# Editing a nanobody against a phosphate ABC transporter substrate-binding protein

The target is a phosphate ABC transporter substrate-binding protein from Desulfobacteraceae, possibly just one domain of it. The site combines helical surface, an acidic loop and neighboring strand residues.

Target sequence: MANTTVSASDLVVIVHPDNPMTRISQKDVSDMFLGRQRTFPTGDPALVLEANRNSSIRETFFLRLNGMTLKRLNAYWARLQFSGNVQPPPEMENSQAVLAAVRRHQNAIGYIDAGILDDTVKSVLRLKE

Starting nanobody: QVQLVESGGGLVQAGGSLRLSCAASGSTFSIYGQGWYRQAPGKQRELVATINRNGGTYYADSVKGRFTISRDNAKNTVYLQMNSLKPEDTAVYYCRHSGYRGDTYVPYWGQGTQVTVSS

Backbone model:
């Protein structure tokens, strides 16, 4: 994974700055991004924003979060969509798009490359390499 | 730990310019967000401009096109160039850095510098 030209750095899970949460567990994040939970741990409805389907950031996120590969993740969603139970979260073009959406929507949660993190959003979980 | 000192504020005529500086000193951990906020009397503190680790910037609509945030990493200093100043820009301007201390994301604030724009 790590080399001198790393294309991924630490990843951060972000929410709107007015969201009262200061931290969220890896388990809760996993449940939210896998469609097992449609709310924040507080019970409030969540808008879960996914990275681009085949991006390296999405692959890195799930490997660090719960050990799932993209192959396993894609198979998971294929089974659930086939059964009609849940739909995967909407995909954003890149980390900049995720950040912009979280800035705009008080109920949004997403993940981004830590390198673009700024004061317009709030980090609630860091996934280190 | 991190100490932030703002400078460059003062009294200026409408249409004028000022350049604010925020010098950071002390031990800094993984700093990610750096920016400027302002608070006018009786108002809530609002974001003015921010710059991320990669150099990307964001501006409040009220200052876009007039203010420019920049950074000199060698001097650990963040700047706010304020052009075409208006009386409504009158406020105390605060420098803020955000970053990780351990696993906790925390902000650090300066003491503020007054900017007064006379008409």
């Amino acid at each position: 994974m790590a080399n001198t030209t790393v294309s991924a750095s630490d990843l951060v899970v972000i929410v709107h700055p007015d969201n009262p949460m200061t931290r969220i567990s890896q388990k809760d994040v996993s449940d939210m991004f896998l469609g097992r939970q449609r709310t924040f741990p507080t019970g409030d409805p969540a808008l879960v924003l996914e990275a681009n389907r085949n991006s390296s950031i999405r692959e890195t996120f799930f490997l660090r979060l719960n050990g799932m590969t993209l192959k396993r993740l894609n198979a998971y969603w294929a089974r659930l969509q086939f059964s009609g139970n849940v739909q995967p979260p909407p995909e954003m073009e890149n980390s900049q798009a995720v950040l912009a959406a979280v800035r705009r929507h008080q109920n949004a949660i997403g993940y981004i490359d830590a390198g673009i993190l700024d004061d317009t959003v709030k980090s609630v979980l860091r996934l280190k390499e | 730990q991190v100490q932030l000192v703002e400078s460059g504020g003062g009294l200026v005529q409408a249409g004028g310019s000022l350049r604010l500086s925020c010098a950071a000193s002390g031990s800094t951990f993984s700093i990610y967000g750096q920016g400027w906020y302002r608070q006018a009397p009786g108002k809530q503190r609002e974001l003015v401009a921010t710059i991320n680790r990669n150099g990307g910037t964001y501006y409040a609509d009220s200052v876009k096109g007039r203010f420019t945030i920049s950074r000199d990493n060698a001097k650990n200093t963040v700047y706010l160039q304020m052009n075409s100043l208006k009386p409504e820009d009158t406020a105390v301007y605060y420098c803020r850095h955000s970053g990780y201390r351990g696993d906790t994301y925390v902000p650090y604030w300066g003491q503020g510098t007054q900017v007064t724009v006379s008409s």

Every structure and binding change here comes from computation, with no measurement to confirm it. Numbering is sequential along each chain, not by antibody convention.

At the start, the nanobody's CDR2 lies against target G115, I116 and D118 and reaches R103 and T120. CDR1 touches target A114 and L117, while CDR3 runs from target D119 across S123 to R126. Each mutant is built on the best design so far, the incumbent.

## G102R

In CDR3, G102 hydrogen-bonds through its backbone to target R126. Introduce G102R and what you get is a predicted decline in binding. No reliable pose emerges. Arginine may restrict a backbone that needs glycine's freedom, and it brings positive charge near target R126.

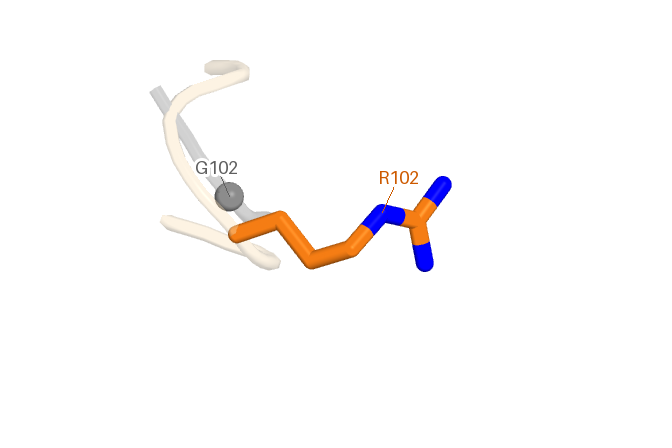
G102R overlaid on the earlier pose, with the old side chain gray, the new one orange and no target residue (blue in other close-ups) near enough to draw. Each close-up shows one of several predicted models, with close polar atoms joined by dashes; the text counts only contacts that most of the models share.

## T50N+R96G

T50 in CDR2 rests on target D118, and R96 in CDR3 forms a salt bridge with target D119. My guess from the prediction is that T50N+R96G greatly weakens binding. The pose becomes uncertain. Losing the charge partner of target D119 is a plausible cause, but neither edit is isolated.

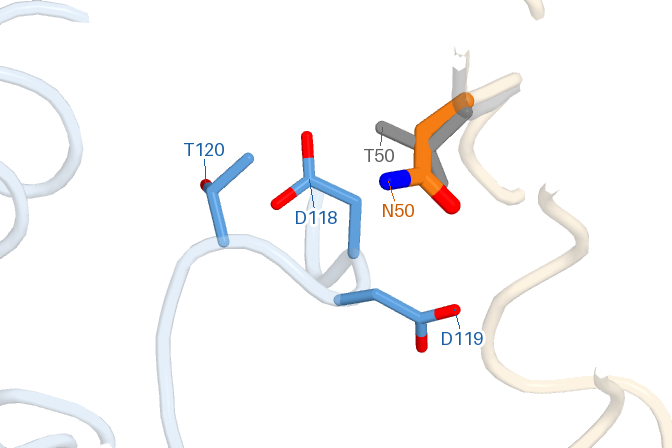
T50N overlaid on the earlier pose, beside target D118, D119 and T120.

## G33R+T50N

G33 in CDR1 only grazes target L117, D118 and D119, while T50 sits against D118. Evaluated together, G33R+T50N gives a binder predicted to bind far more weakly than the incumbent. It has no dependable placement. Arginine suits an acidic loop on paper but may not fit here, and T50N could also be responsible.

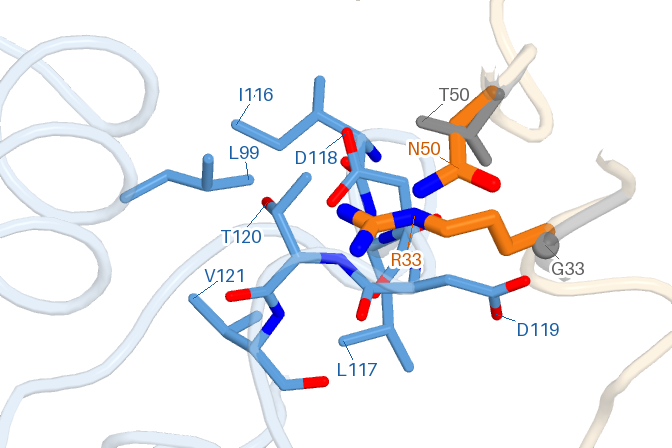
G33R+T50N overlaid on the earlier pose, near target L99 and I116 through V121.

## T28I+S98T

T28 in CDR1 has no lasting target contact, and S98 in CDR3 hydrogen-bonds to target D119. Think of T28I+S98T as a large upgrade to predicted binding. Both edits carry forward.

I28 still makes no steady contact, T98 keeps the hydrogen bond, and binder T50 gains one to the backbone of target D119. Threonine retains serine's hydroxyl while its branching may steady CDR3, though this pair alone cannot assign the credit.

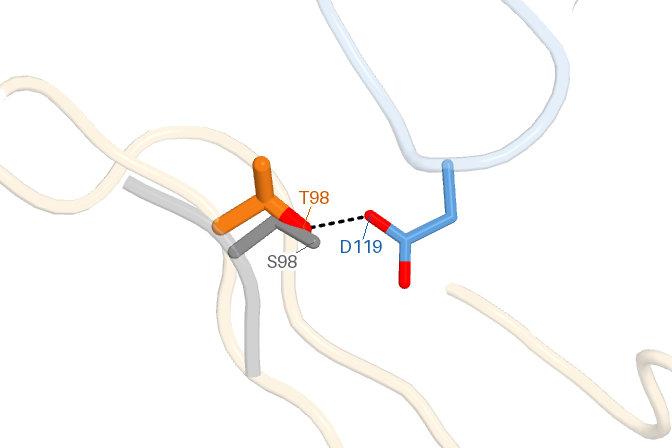
S98T beside target D119.

## T50R

T50 now lies against target D118 and D119 and hydrogen-bonds to the D119 backbone. Introduce T50R and the result is a steep decline in predicted binding. No trustworthy pose remains. Despite the complementary charge, arginine is probably too long for a spot where compact threonine sits so close to the loop.

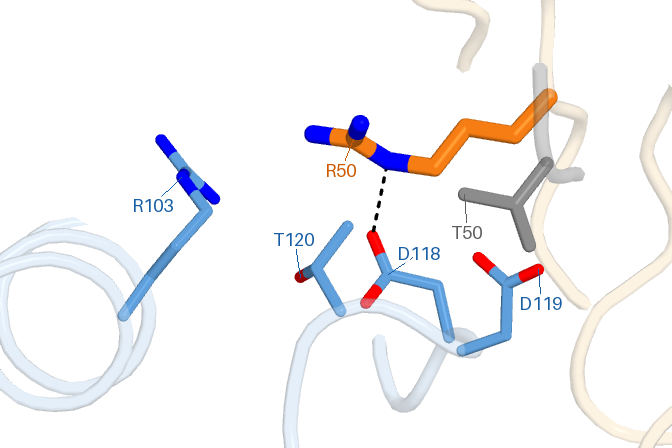
T50R with target R103, D118, D119 and T120.

## T98S

T98 hydrogen-bonds to target D119, and this edit restores serine while keeping I28. Going by the model, my guess is that T98S weakens binding. Serine still makes the hydrogen bond, but binder T50 loses its packing against target D119. Threonine's methyl group therefore seems to help, perhaps by shaping the neighborhood, and T98 stays.

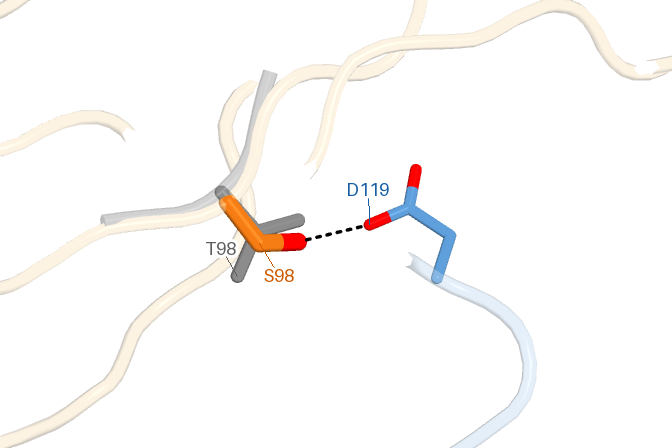
T98S beside target D119.

## T50K+Y105F

T50 holds target D118 and D119, while Y105 in CDR3 leans on target L117 and S123. On evaluation, T50K+Y105F is predicted to bind much more weakly than the incumbent. The model cannot place it with confidence. Lysine may be too long, as with arginine, so this says little about whether Y105 needs its hydroxyl.

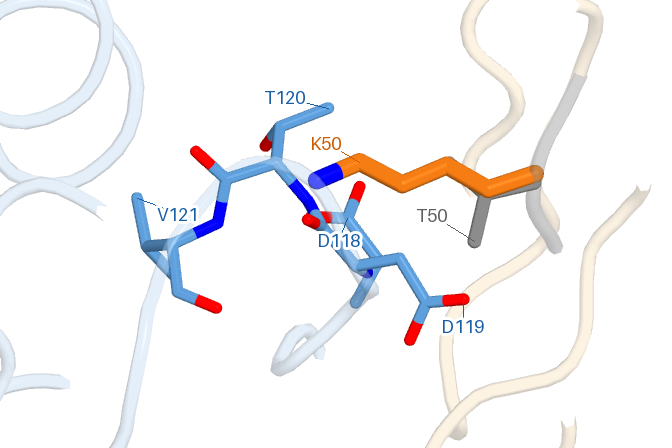
T50K overlaid on the earlier pose, near target D118 through V121.

## F29L

F29 in CDR1 just brushes target T4. Think of F29L as a predicted upgrade to binding. It joins T28I+S98T in the incumbent.

L29 has no steady target contact, but the interface changes elsewhere. Binder Y32 gains a hydrogen bond to target D10. In the framework, Y37 hydrogen-bonds to target D119 and L47 packs against it, while binder T98 loses its bond to that aspartate. The smaller side chain may let CDR1 settle differently, an indirect effect that the contacts cannot establish.

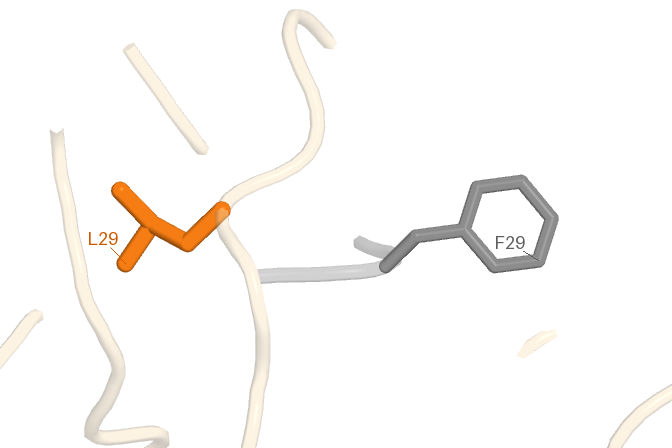
F29L with the old binder overlaid on the new pose and no target residue near enough to draw.

## Y32R+D103T

Y32 in CDR1 hydrogen-bonds to target D10 and covers A114 and L117. Binder D103 in CDR3 by now only skims target R23 and K128. Introduce Y32R+D103T and you get a sharp drop in predicted binding. The pose is unreliable. Arginine may replace the ring poorly on that nonpolar patch, and threonine removes a negative charge near basic target residues, so either could matter.

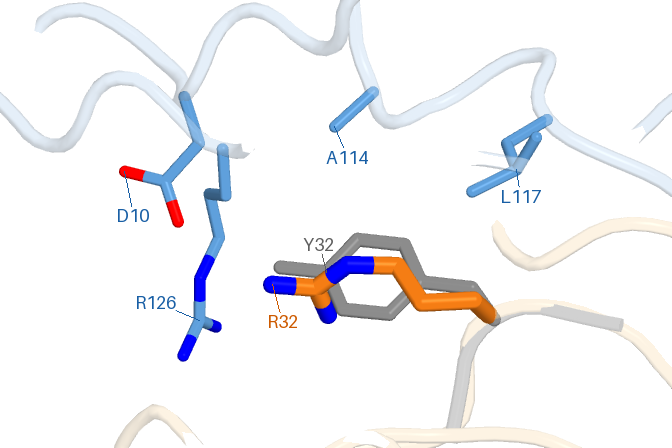
Y32R overlaid on the earlier pose, with target D10, A114, L117 and R126.

## Y58H+G102S

Y58 in CDR2 lies against target R103 and T120, and the G102 backbone bonds to target R126. My guess, based on the computation, is that Y58H+G102S weakens binding severely. No convincing pose is found. Histidine offers a smaller ring and serine a less flexible backbone, but their effects cannot be separated.

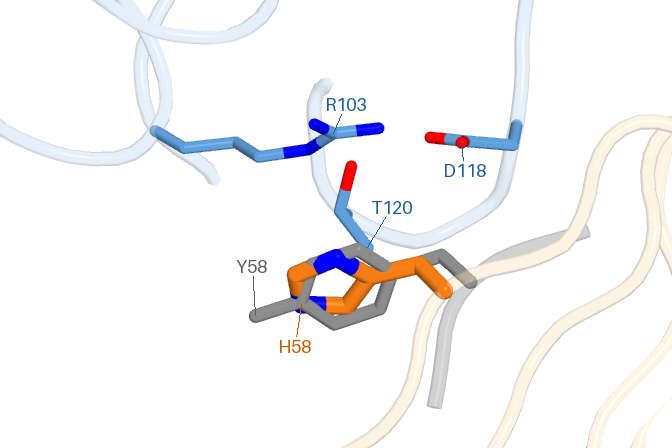
Y58H with target R103, D118 and T120.

## Y58I+Y100N

Y58 contacts target R103 and T120, while Y100 in CDR3 hydrogen-bonds to target S123 and rests on R126. Evaluated as a pair, Y58I+Y100N is expected to bind far more weakly than the incumbent. Its placement is uncertain. Both edits remove a flat ring from beside a target arginine, which plausibly costs packing at both spots.

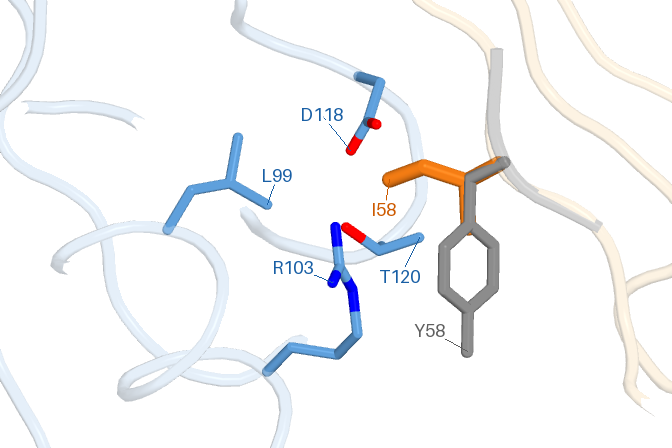
Y58I overlaid on the earlier pose, near target L99, R103, D118 and T120.

## Y105L

Y105 sits against target L117 and S123. Think of Y105L as a major downgrade to modelled binding. There is no secure pose to inspect. Leucine is hydrophobic too, so the position seems to need more, perhaps tyrosine's breadth or its hydroxyl.

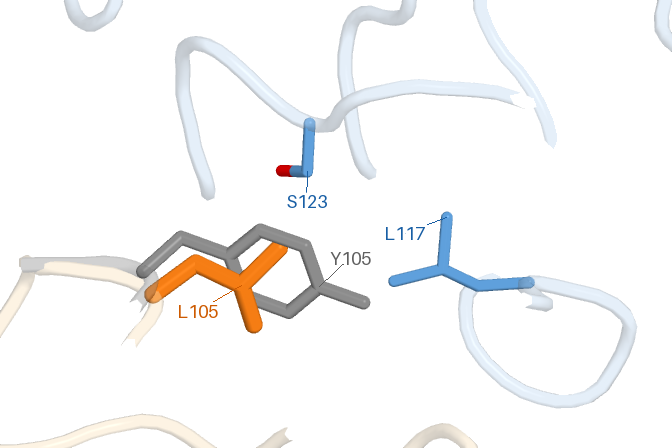
Y105L with target L117 and S123.

## Y58G

The Y58 ring spans target R103 and T120. Introduce Y58G and what follows is a large predicted decline in binding. Glycine makes no steady contact. Binder Y37 also loses its packing on target D119, and binder L47 loses both D119 and T120. The ring appears to brace the neighboring framework contacts as well as make its own.

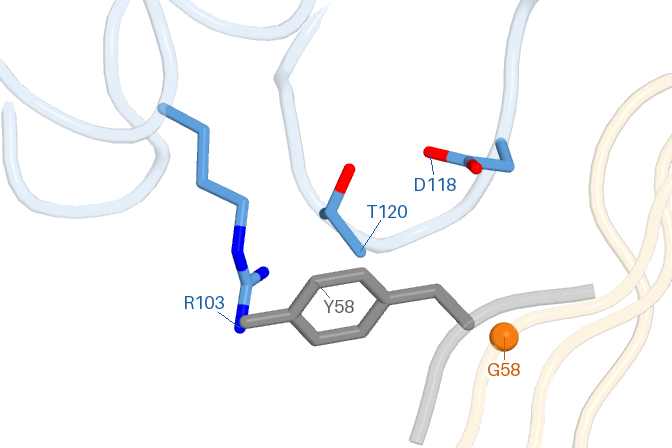
Y58G with target R103, D118 and T120.

## N54Y

N54 in CDR2 nestles against target G115 and shares a backbone-to-backbone hydrogen bond with it. My reading of the prediction is that N54Y weakens binding greatly. The pose is no longer credible. A backbone bond requires close approach, which a bulky ring may obstruct, and asparagine may also suit the shape of this turn.

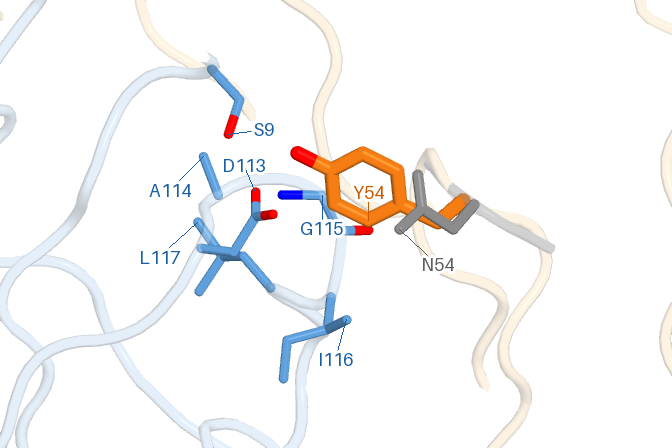
N54Y overlaid on the earlier pose, near target S9 and D113 through L117.

## Y100T+G102R

Y100 engages target S123 and R126, and the G102 backbone also bonds to R126. When evaluated, Y100T+G102R is predicted to bind much more weakly than the incumbent. It yields no well-defined pose. G102R was already unfavorable alone, and threonine probably cannot reach as far as tyrosine.

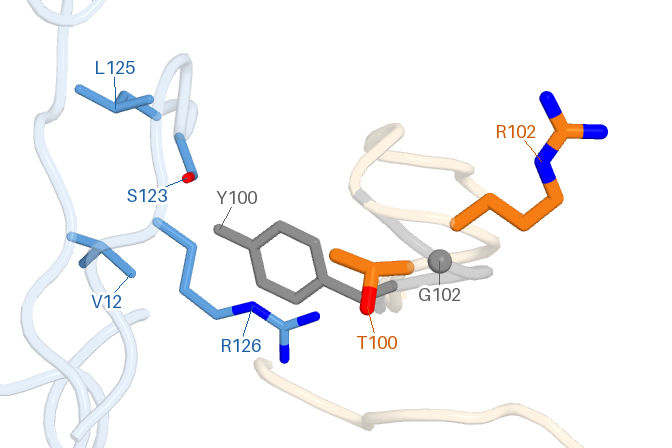
Y100T+G102R overlaid on the earlier pose, with target V12, S123, L125 and R126.

## Y100Q

Y100 offers a hydrogen bond to target S123 and a ring to target R126. Think of Y100Q as a large downgrade in predicted binding. The model cannot settle on a pose. Glutamine can hydrogen-bond but, like asparagine and threonine, lacks a ring, suggesting that polarity alone is insufficient.

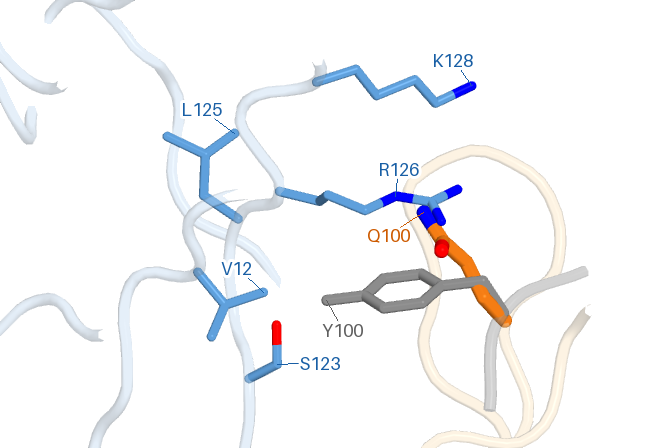
Y100Q overlaid on the earlier pose, with target V12, S123, L125, R126 and K128.

## G33Y+T50L

G33 lightly touches target L117 through D119, and T50 packs on target D118 and D119 while bonding to the D119 backbone. Introduce G33Y+T50L and predicted binding falls steeply. No reliable pose results. Both edits add bulk beside the same loop, and leucine lacks threonine's hydroxyl, so crowding or a lost bond could be responsible.

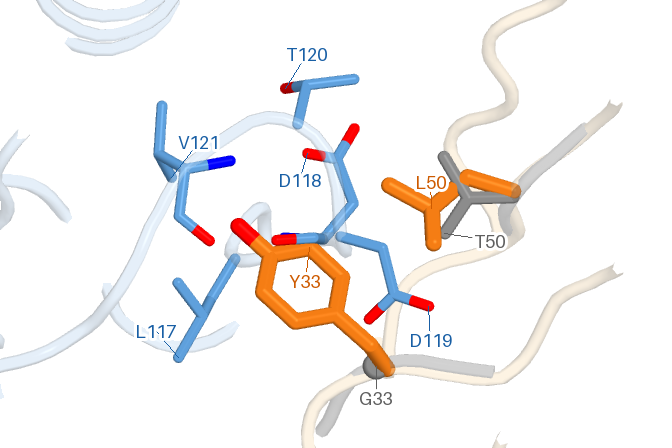
G33Y+T50L overlaid on the earlier pose, near target L117 through V121.

## The final design and what the target wants

The best design is T28I+F29L+S98T, with a confidently modelled interface and far better predicted binding than the start.

Final nanobody: QVQLVESGGGLVQAGGSLRLSCAASGSILSIYGQGWYRQAPGKQRELVATINRNGGTYYADSVKGRFTISRDNAKNTVYLQMNSLKPEDTAVYYCRHTGYRGDTYVPYWGQGTQVTVSS

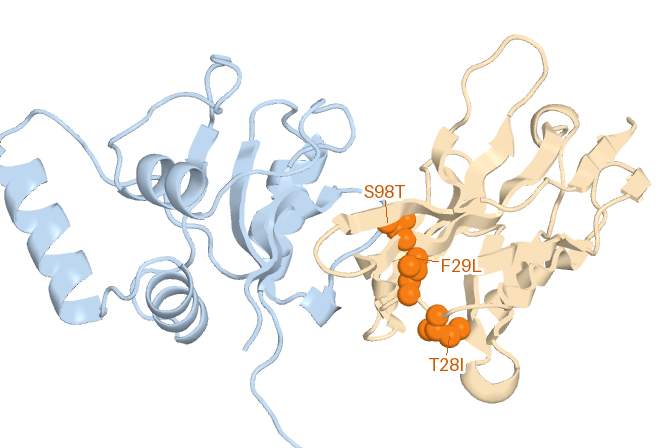
The final complex, with the target pale blue, the binder pale orange and side chains that differ from the start as orange spheres.

The predictions favor a close fit around target D118 to T120. Binder R96 supplies the salt bridge to D119, T50 provides compact polar contact, and framework Y37 and L47 add packing. In CDR2, N52 and N54 hydrogen-bond to the target backbone at I116 and G115.

Around that center, they favor binder tyrosines: Y58 on target R103 and T120, Y100 on S123 and R126, and Y105 on L117 and S123. Binder Y32 covers target A114 and L117, although it was never changed alone. Away from steady contact, L29 and T98 appear to help indirectly, while the contribution of I28 is unresolved.

The predictions argue against trading those tyrosines for smaller residues, adding bulk at binder N54 or replacing G102. Enlarging binder G33 also looks risky, though it was only tried alongside T50 edits. Above all, avoid a long cation at binder position 50, however inviting the target's acidic loop looks.